Editing a nanobody against a Cohaesibacter Hpt domain-containing protein

The target was an Hpt domain-containing protein from Cohaesibacter: MDTQNCGLDLDHLARQTMGDEELQKQVLSLFVSHMSETMPRLVSASEEASQIAHSIKGSARGIGAWSVASAAEAVEKACGDRSSEILVLKGAVDRTMLEIASLLEKE

The starting binder was a 123-residue nanobody: DVQLVESGGGLVQPGGSLRLSCAASGFTLSTYTVGWFRQAPGKEREFIGAILLLLSSAFYAVSEWGRFTISRDNSKNTLYLQMNSLRPEDTAVYYCAAVDGIGFYDPDDYDYWGQGTLVTVSS

In silico complex, binder last:
């Protein structure tokens, strides 16, 4: 088992959805849609950046995407220039979305 | 500031119906996960159902299938709970809850709560 987990905590997701596989698929698809819409807005945001990051953190925690949640928290709490925190978050989101795409293709 | 205010509770006879409302202010309901919980005397808060952010359909606790329906009227920024075939065990304080992310059946998923509205089902 990889000691650095950059992907999804599927045990967490299964517990949060009480094993409902259809809900799990809907939630993973929702996360992908939410990130695809929200990440470009975060990059261009100024006053709204902290609020947008907060939303990303909540969604990531919901599905067990802990690296995304941690990176989003860093963006949320950053003062001034958030460029490096956003870059880290984008990397985490991209990796997580690739993992989700793989999971949904197996169905 | 974010506020949720429930209304529509009251006394209803077994077999009756009741529609609860949750008026939201300070945010747009459709961009938040929004849902209903209830708390009977001496029990923990129990999930009823929710609409995930950006979606239009609800998901429900298995035990509530068929009797309860959640809907959202975006033009009024209001969430509804339609309860049919009410039973004495449905007596509880009913809460509206919201979070600006993904939330499920755990009360700790939700950041914003109303004060609750009491529903009493008794003859």

The site was mostly helical. From the binder's CDR2, L53, L54 and F59 covered target L23, L30 and H34. In CDR3, I102 sat against target L30, F31, S59 and G62, while its neighbours reached target Q16, M18, V27 and S55. Numbering is sequential along each chain, not an antibody scheme, and all edits were to the binder. Every structure and outcome here was computed, and none was tested experimentally.

The first mutant, with D to S at position 100 and I to L at position 102, was a stronger predicted hit than the start. S100 kept the backbone hydrogen bond to target S55 and added another bond to it. L102 stayed against target L30, F31 and S59 and gained a backbone hydrogen bond to S59. Binder D109 formed a salt bridge with target R61, although binder F104 left target V27 and G62. The added polar contacts may explain the gain, and both edits were carried forward.

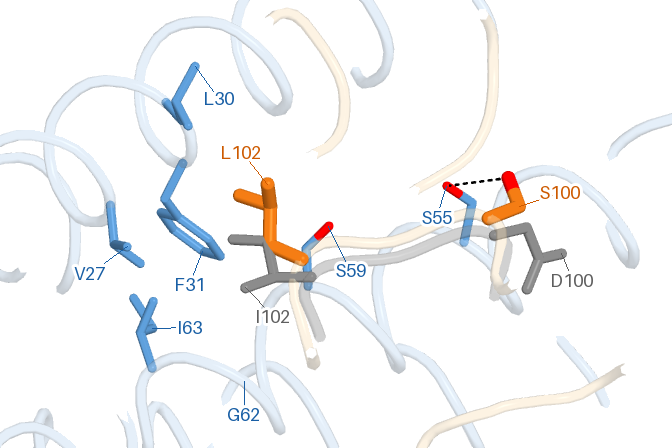
Binder positions 100 (D to S) and 102 (I to L) near target L30, F31, S55 and S59, with old side chains gray, new ones orange and target residues blue. In every panel, a dashed line is a polar contact in that particular model; the description keeps to bonds found in a majority of the models.

Scoring of L to Q at position 102 with F to L at position 104 placed that mutant far below the best design so far. It had no reliable modelled placement. Putting a polar amide against target L30 and F31 was plausibly costly, but so was removing the ring that had touched target Q16, T17 and L23.

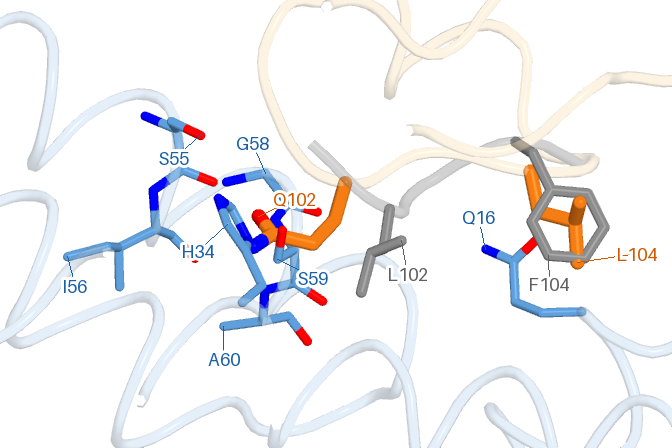
Binder positions 102 (L to Q) and 104 (F to L), overlaid on the earlier pose near target Q16, H34 and S59.

With L to D at position 55 and D to L at position 109 included, the binder was expected to underperform the best design so far. Its position on the target was uncertain. The first edit put a charge where leucine had touched target L30, and the second removed the acid paired with target R61.

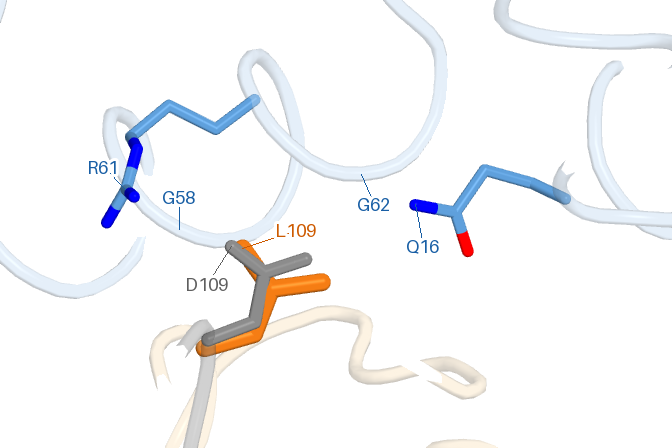
Binder position 109 (D to L) near target Q16, G58, R61 and G62.

Assessed for binding, the mutant with S to D at position 100 and Y to F at position 105 was predicted to hold less strongly than the best design so far. D100 only grazed target S55, where serine had made hydrogen bonds. F105, lacking the hydroxyl, kept target M18 but lost Q16. Renewed contact between binder F104 and target V27 apparently did not compensate.

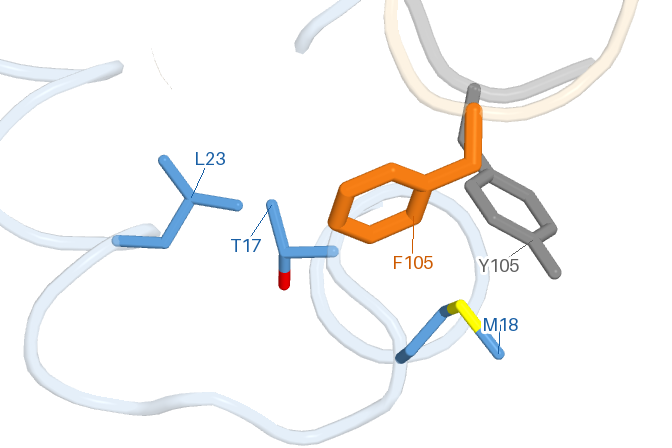
Binder position 105 (Y to F) near target T17, M18 and L23, with the old binder overlaid on the new pose.

The binder with F to H at position 59 and G to T at position 103 was a weaker predicted hit than the best design so far. H59 still met target L23, but T103 lost glycine's backbone hydrogen bond to target G58 and found no lasting replacement. A branch so close to the backbone may have suited this part of CDR3 poorly, though the histidine could also have contributed.

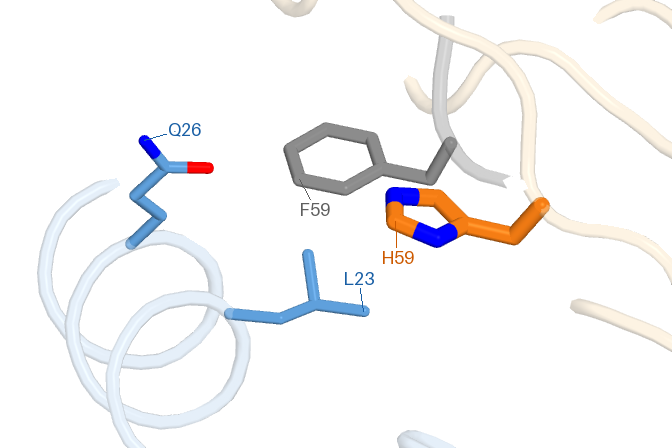
Binder position 59 (F to H) near target L23 and Q26.

Modelling of L to K at position 53 with Y to D at position 105 put the pair below the best design so far, without a dependable complex. L53 had rested on target H34, and Y105 on target Q16 and M18. Charged replacements probably offered less suitable packing surfaces.

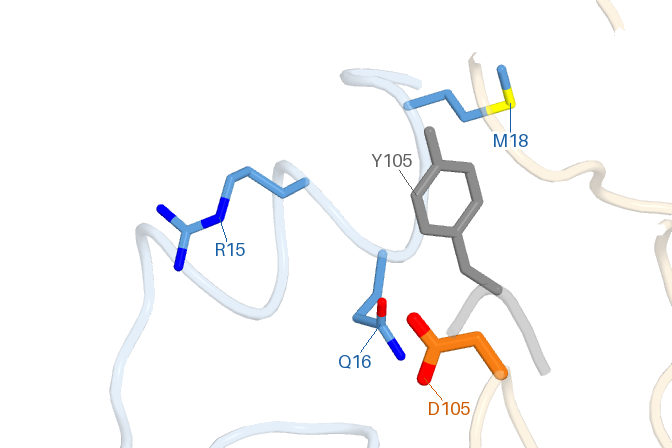
Binder position 105 (Y to D) near target R15, Q16 and M18.

When it carried L to A at position 55 and G to N at position 103, the binder was predicted to outbind the best design so far. The smaller A55 still reached target L30, although binder L54 no longer did. N103 lay against target G58 in place of glycine's backbone hydrogen bond. These contacts did not explain the gain. Both edits were kept.

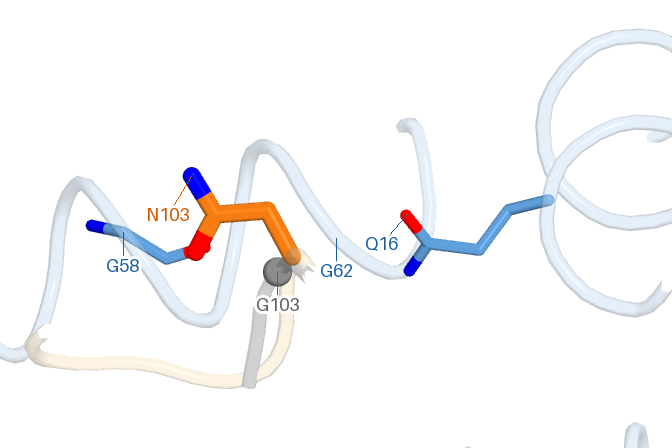
Binder position 103 (G to N) near target Q16, G58 and G62.

For G to Y at position 101 with L to W at position 102, computed binding was much weaker than for the best design so far, and no trustworthy arrangement emerged. G101 had skimmed target S55, G58 and S59, while L102 lay against target L30 and F31 and bonded through its backbone to target Q16. Two large rings probably crowded this close approach.

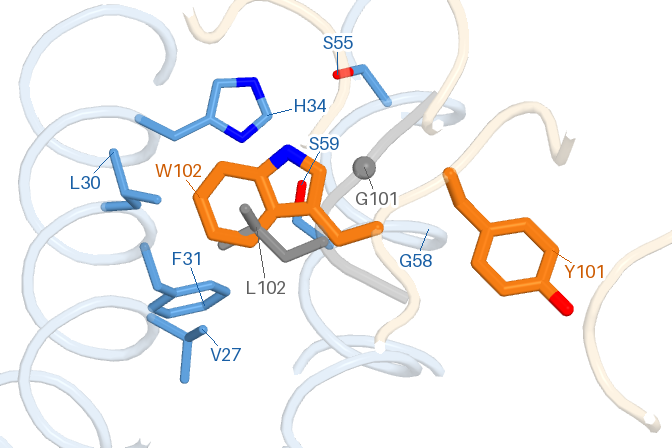
Binder positions 101 (G to Y) and 102 (L to W) near target L30, F31, S55 and S59.

The mutant with L to Y at position 53 and G to D at position 101 was a far weaker predicted hit than the best design so far. It could not be placed with confidence. Tyrosine added bulk where leucine had met target H34, and aspartate may have found little room or water beside target G58 and S59.

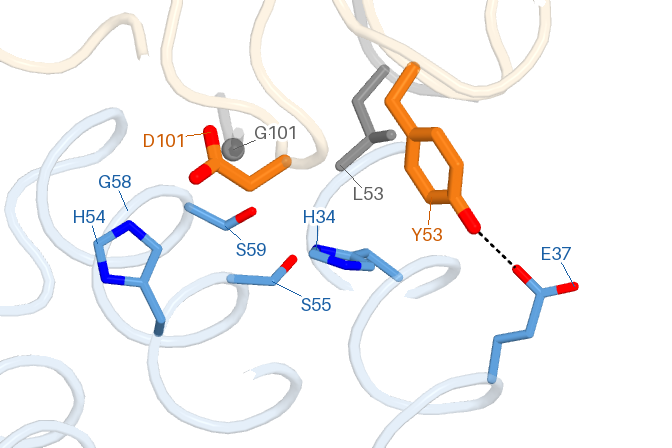
Binder positions 53 (L to Y) and 101 (G to D) near target H34, E37, S55 and G58.

Scoring of L to F at position 52 with D to S at position 111 placed the mutant far below the best design so far. Yet F52 touched more than leucine had, adding target L23 and V27 to L30. Position 111 only brushed target H54 either way, and binder F59 lost target M18. The contacts did not account for so large a drop.

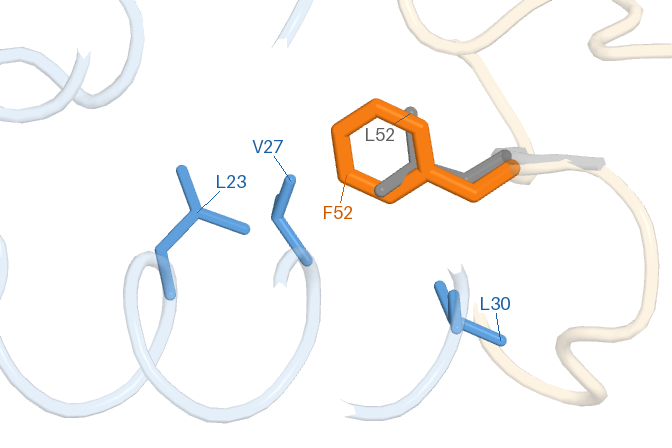
Binder position 52 (L to F) near target L23, V27 and L30.

With L to T at position 53 and L to E at position 102, the binder was expected to fall far short of the best design so far, and its binding mode was unresolved. Threonine offered target H34 less nonpolar surface, while burying a carboxylate against target L30 and F31 would likely cost water contacts with no opposite charge in return.

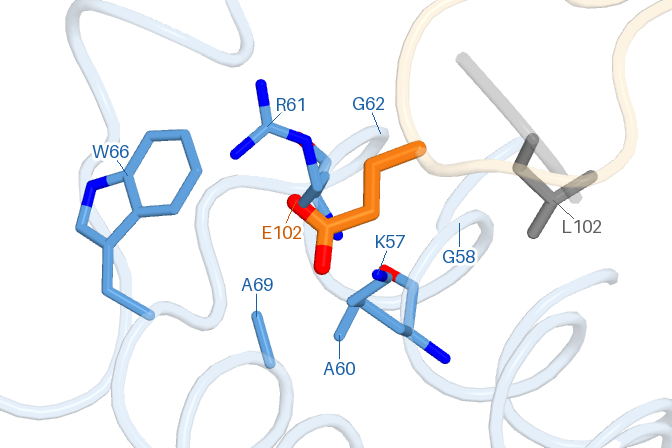
Binder position 102 (L to E), overlaid on the earlier pose near target K57, G58, R61 and W66.

Binding by the mutant with L to N at position 54 and L to V at position 102 was predicted to be far weaker than by the best design so far. No credible complex appeared. L54 had lain along target S33, H34 and E37, where asparagine may have packed poorly. Valine kept position 102 hydrophobic but was perhaps too short to fill the space beside target L30 and F31.

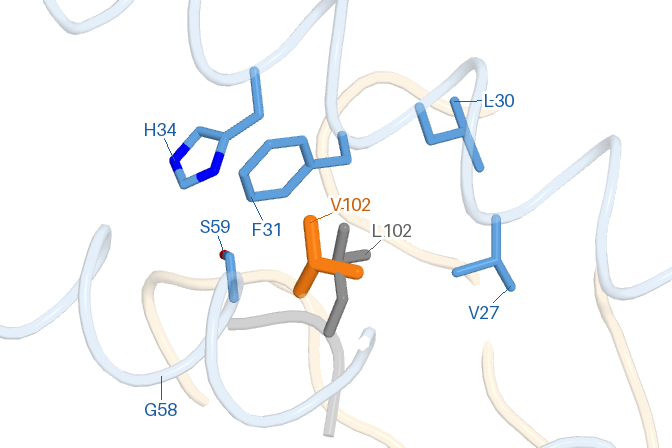
Binder position 102 (L to V) near target V27, L30, F31 and S59.

The binder with V to T at position 99 and Y to R at position 105 was a much stronger predicted hit than the best design so far. Neither residue at 99 held a stable target contact. R105 preserved the packing against target Q16 and M18, as arginine's long aliphatic stem can, and added a backbone hydrogen bond to Q16. Binder N103 gained hydrogen bonds to target H12 and the G58 backbone, while binder S100 exchanged a side-chain bond to target S55 for a backbone one. The pair may have seated CDR3 better as a whole, and both edits were carried forward.

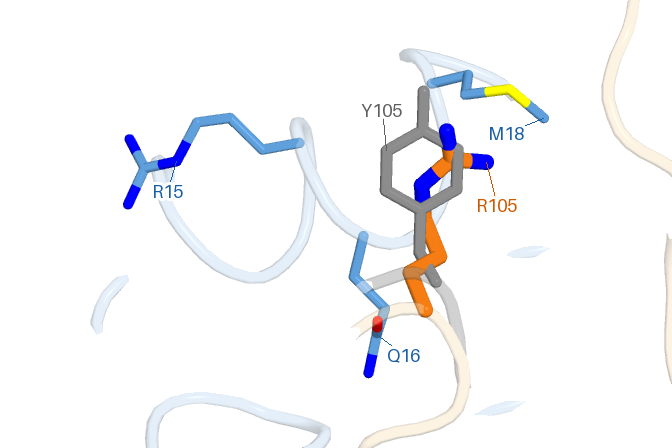
Binder position 105 (Y to R) near target R15, Q16 and M18.

Modelling of L to S at position 54 with L to N at position 102 ranked the mutant far below the best design so far and left its placement in doubt. Shorter polar groups presumably could not replace the leucines, one against target S33, H34 and E37, the other against target L30, F31 and S59.

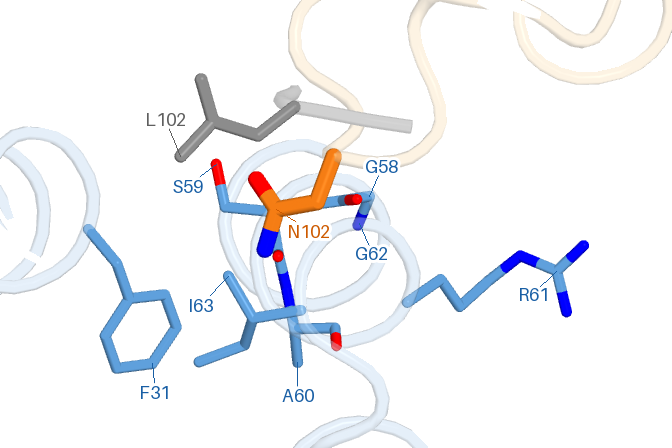
Binder position 102 (L to N), overlaid on the earlier pose near target F31, S59 and G62.

Once N to G at position 103 and R to D at position 105 were included, the binder was predicted to trail the best design so far by a wide margin. G103 lost asparagine's hydrogen bonds to target H12, Q16 and G58 and its packing against target R61 and G62. D105 left target M18 and scarcely reached Q16. Binder L102 also lost its backbone bonds to target Q16 and G58, suggesting that the loop's contacts depended on one another.

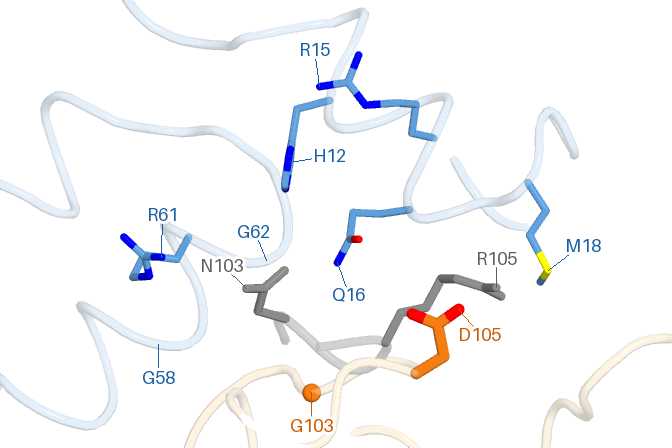
Binder positions 103 (N to G) and 105 (R to D) near target H12, Q16, M18 and G58.

Assessed against the target, the mutant with L to S at position 54 and A to F at position 55 had much weaker computed binding than the best design so far. S54 gave up target S33, H34 and E37, while F55 kept target L30 and added Q26. In CDR3, N103 and R105 lost their backbone bonds to target G58 and Q16, so changing one loop seemed to disturb the other.

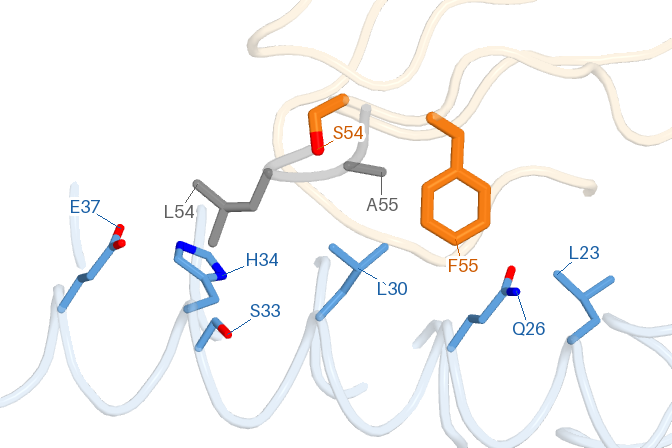
Binder positions 54 (L to S) and 55 (A to F) near target Q26, L30, S33, H34 and E37.

The mutant with L to A at position 53 and L to G at position 54 was a far weaker predicted hit than the best design so far. Both positions lost target H34, with A53 just grazing target L30 and G54 holding nothing steadily. Binder A55 came off target L30 and binder S100 off target S55, suggesting that the leucines had supported the wider interface.

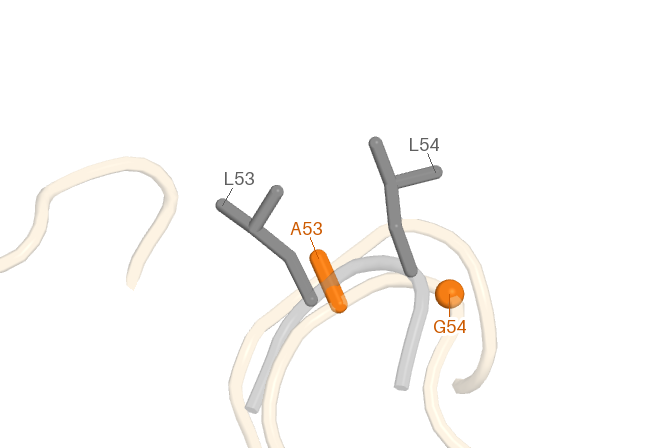
Binder positions 53 (L to A) and 54 (L to G), with the old binder overlaid on the new pose.

The best design overall carried A55, T99, S100, L102, N103 and R105. It had a confidently modelled interface and was predicted to bind far better than the start: DVQLVESGGGLVQPGGSLRLSCAASGFTLSTYTVGWFRQAPGKEREFIGAILLLASSAFYAVSEWGRFTISRDNSKNTLYLQMNSLRPEDTAVYYCAATSGLNFRDPDDYDYWGQGTLVTVSS

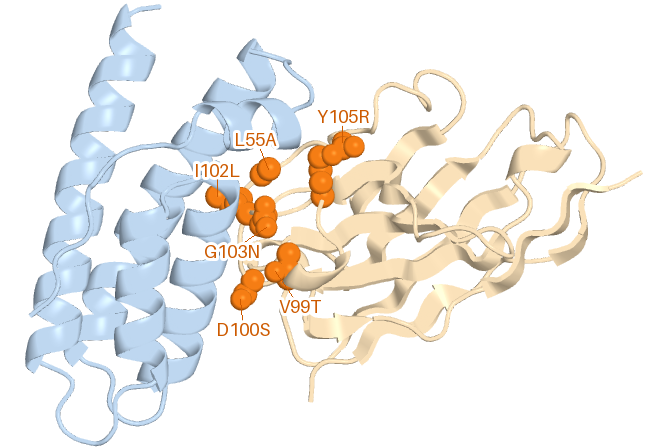
The whole final complex, with the target pale blue, the binder pale orange and side chains that differ from the start as orange spheres.

The predictions favored a binder that combined medium-sized hydrophobic side chains with a hydrogen-bonded CDR3. For packing, that meant leucine at 102 against target L30, F31 and S59, leucines at 52 to 54 along the target helix from L30 to E37, and phenylalanine at 59 on target L23. Alanine sufficed at 55. For polar contacts, they favored serine at 100 by target S55, asparagine at 103 among target H12, Q16 and G58, and aspartate at 109 opposite target R61. Arginine at 105, accompanied by threonine at 99, suited target Q16 and M18.

They disfavored designs with polar, shorter or much larger residues at 102, tyrosine or aspartate in place of glycine at 101, aspartate at 105, added rings at 52 or 55, or replacements for the leucines at 53 and 54. Because the edits came in pairs, each of these single-position preferences remains an inference.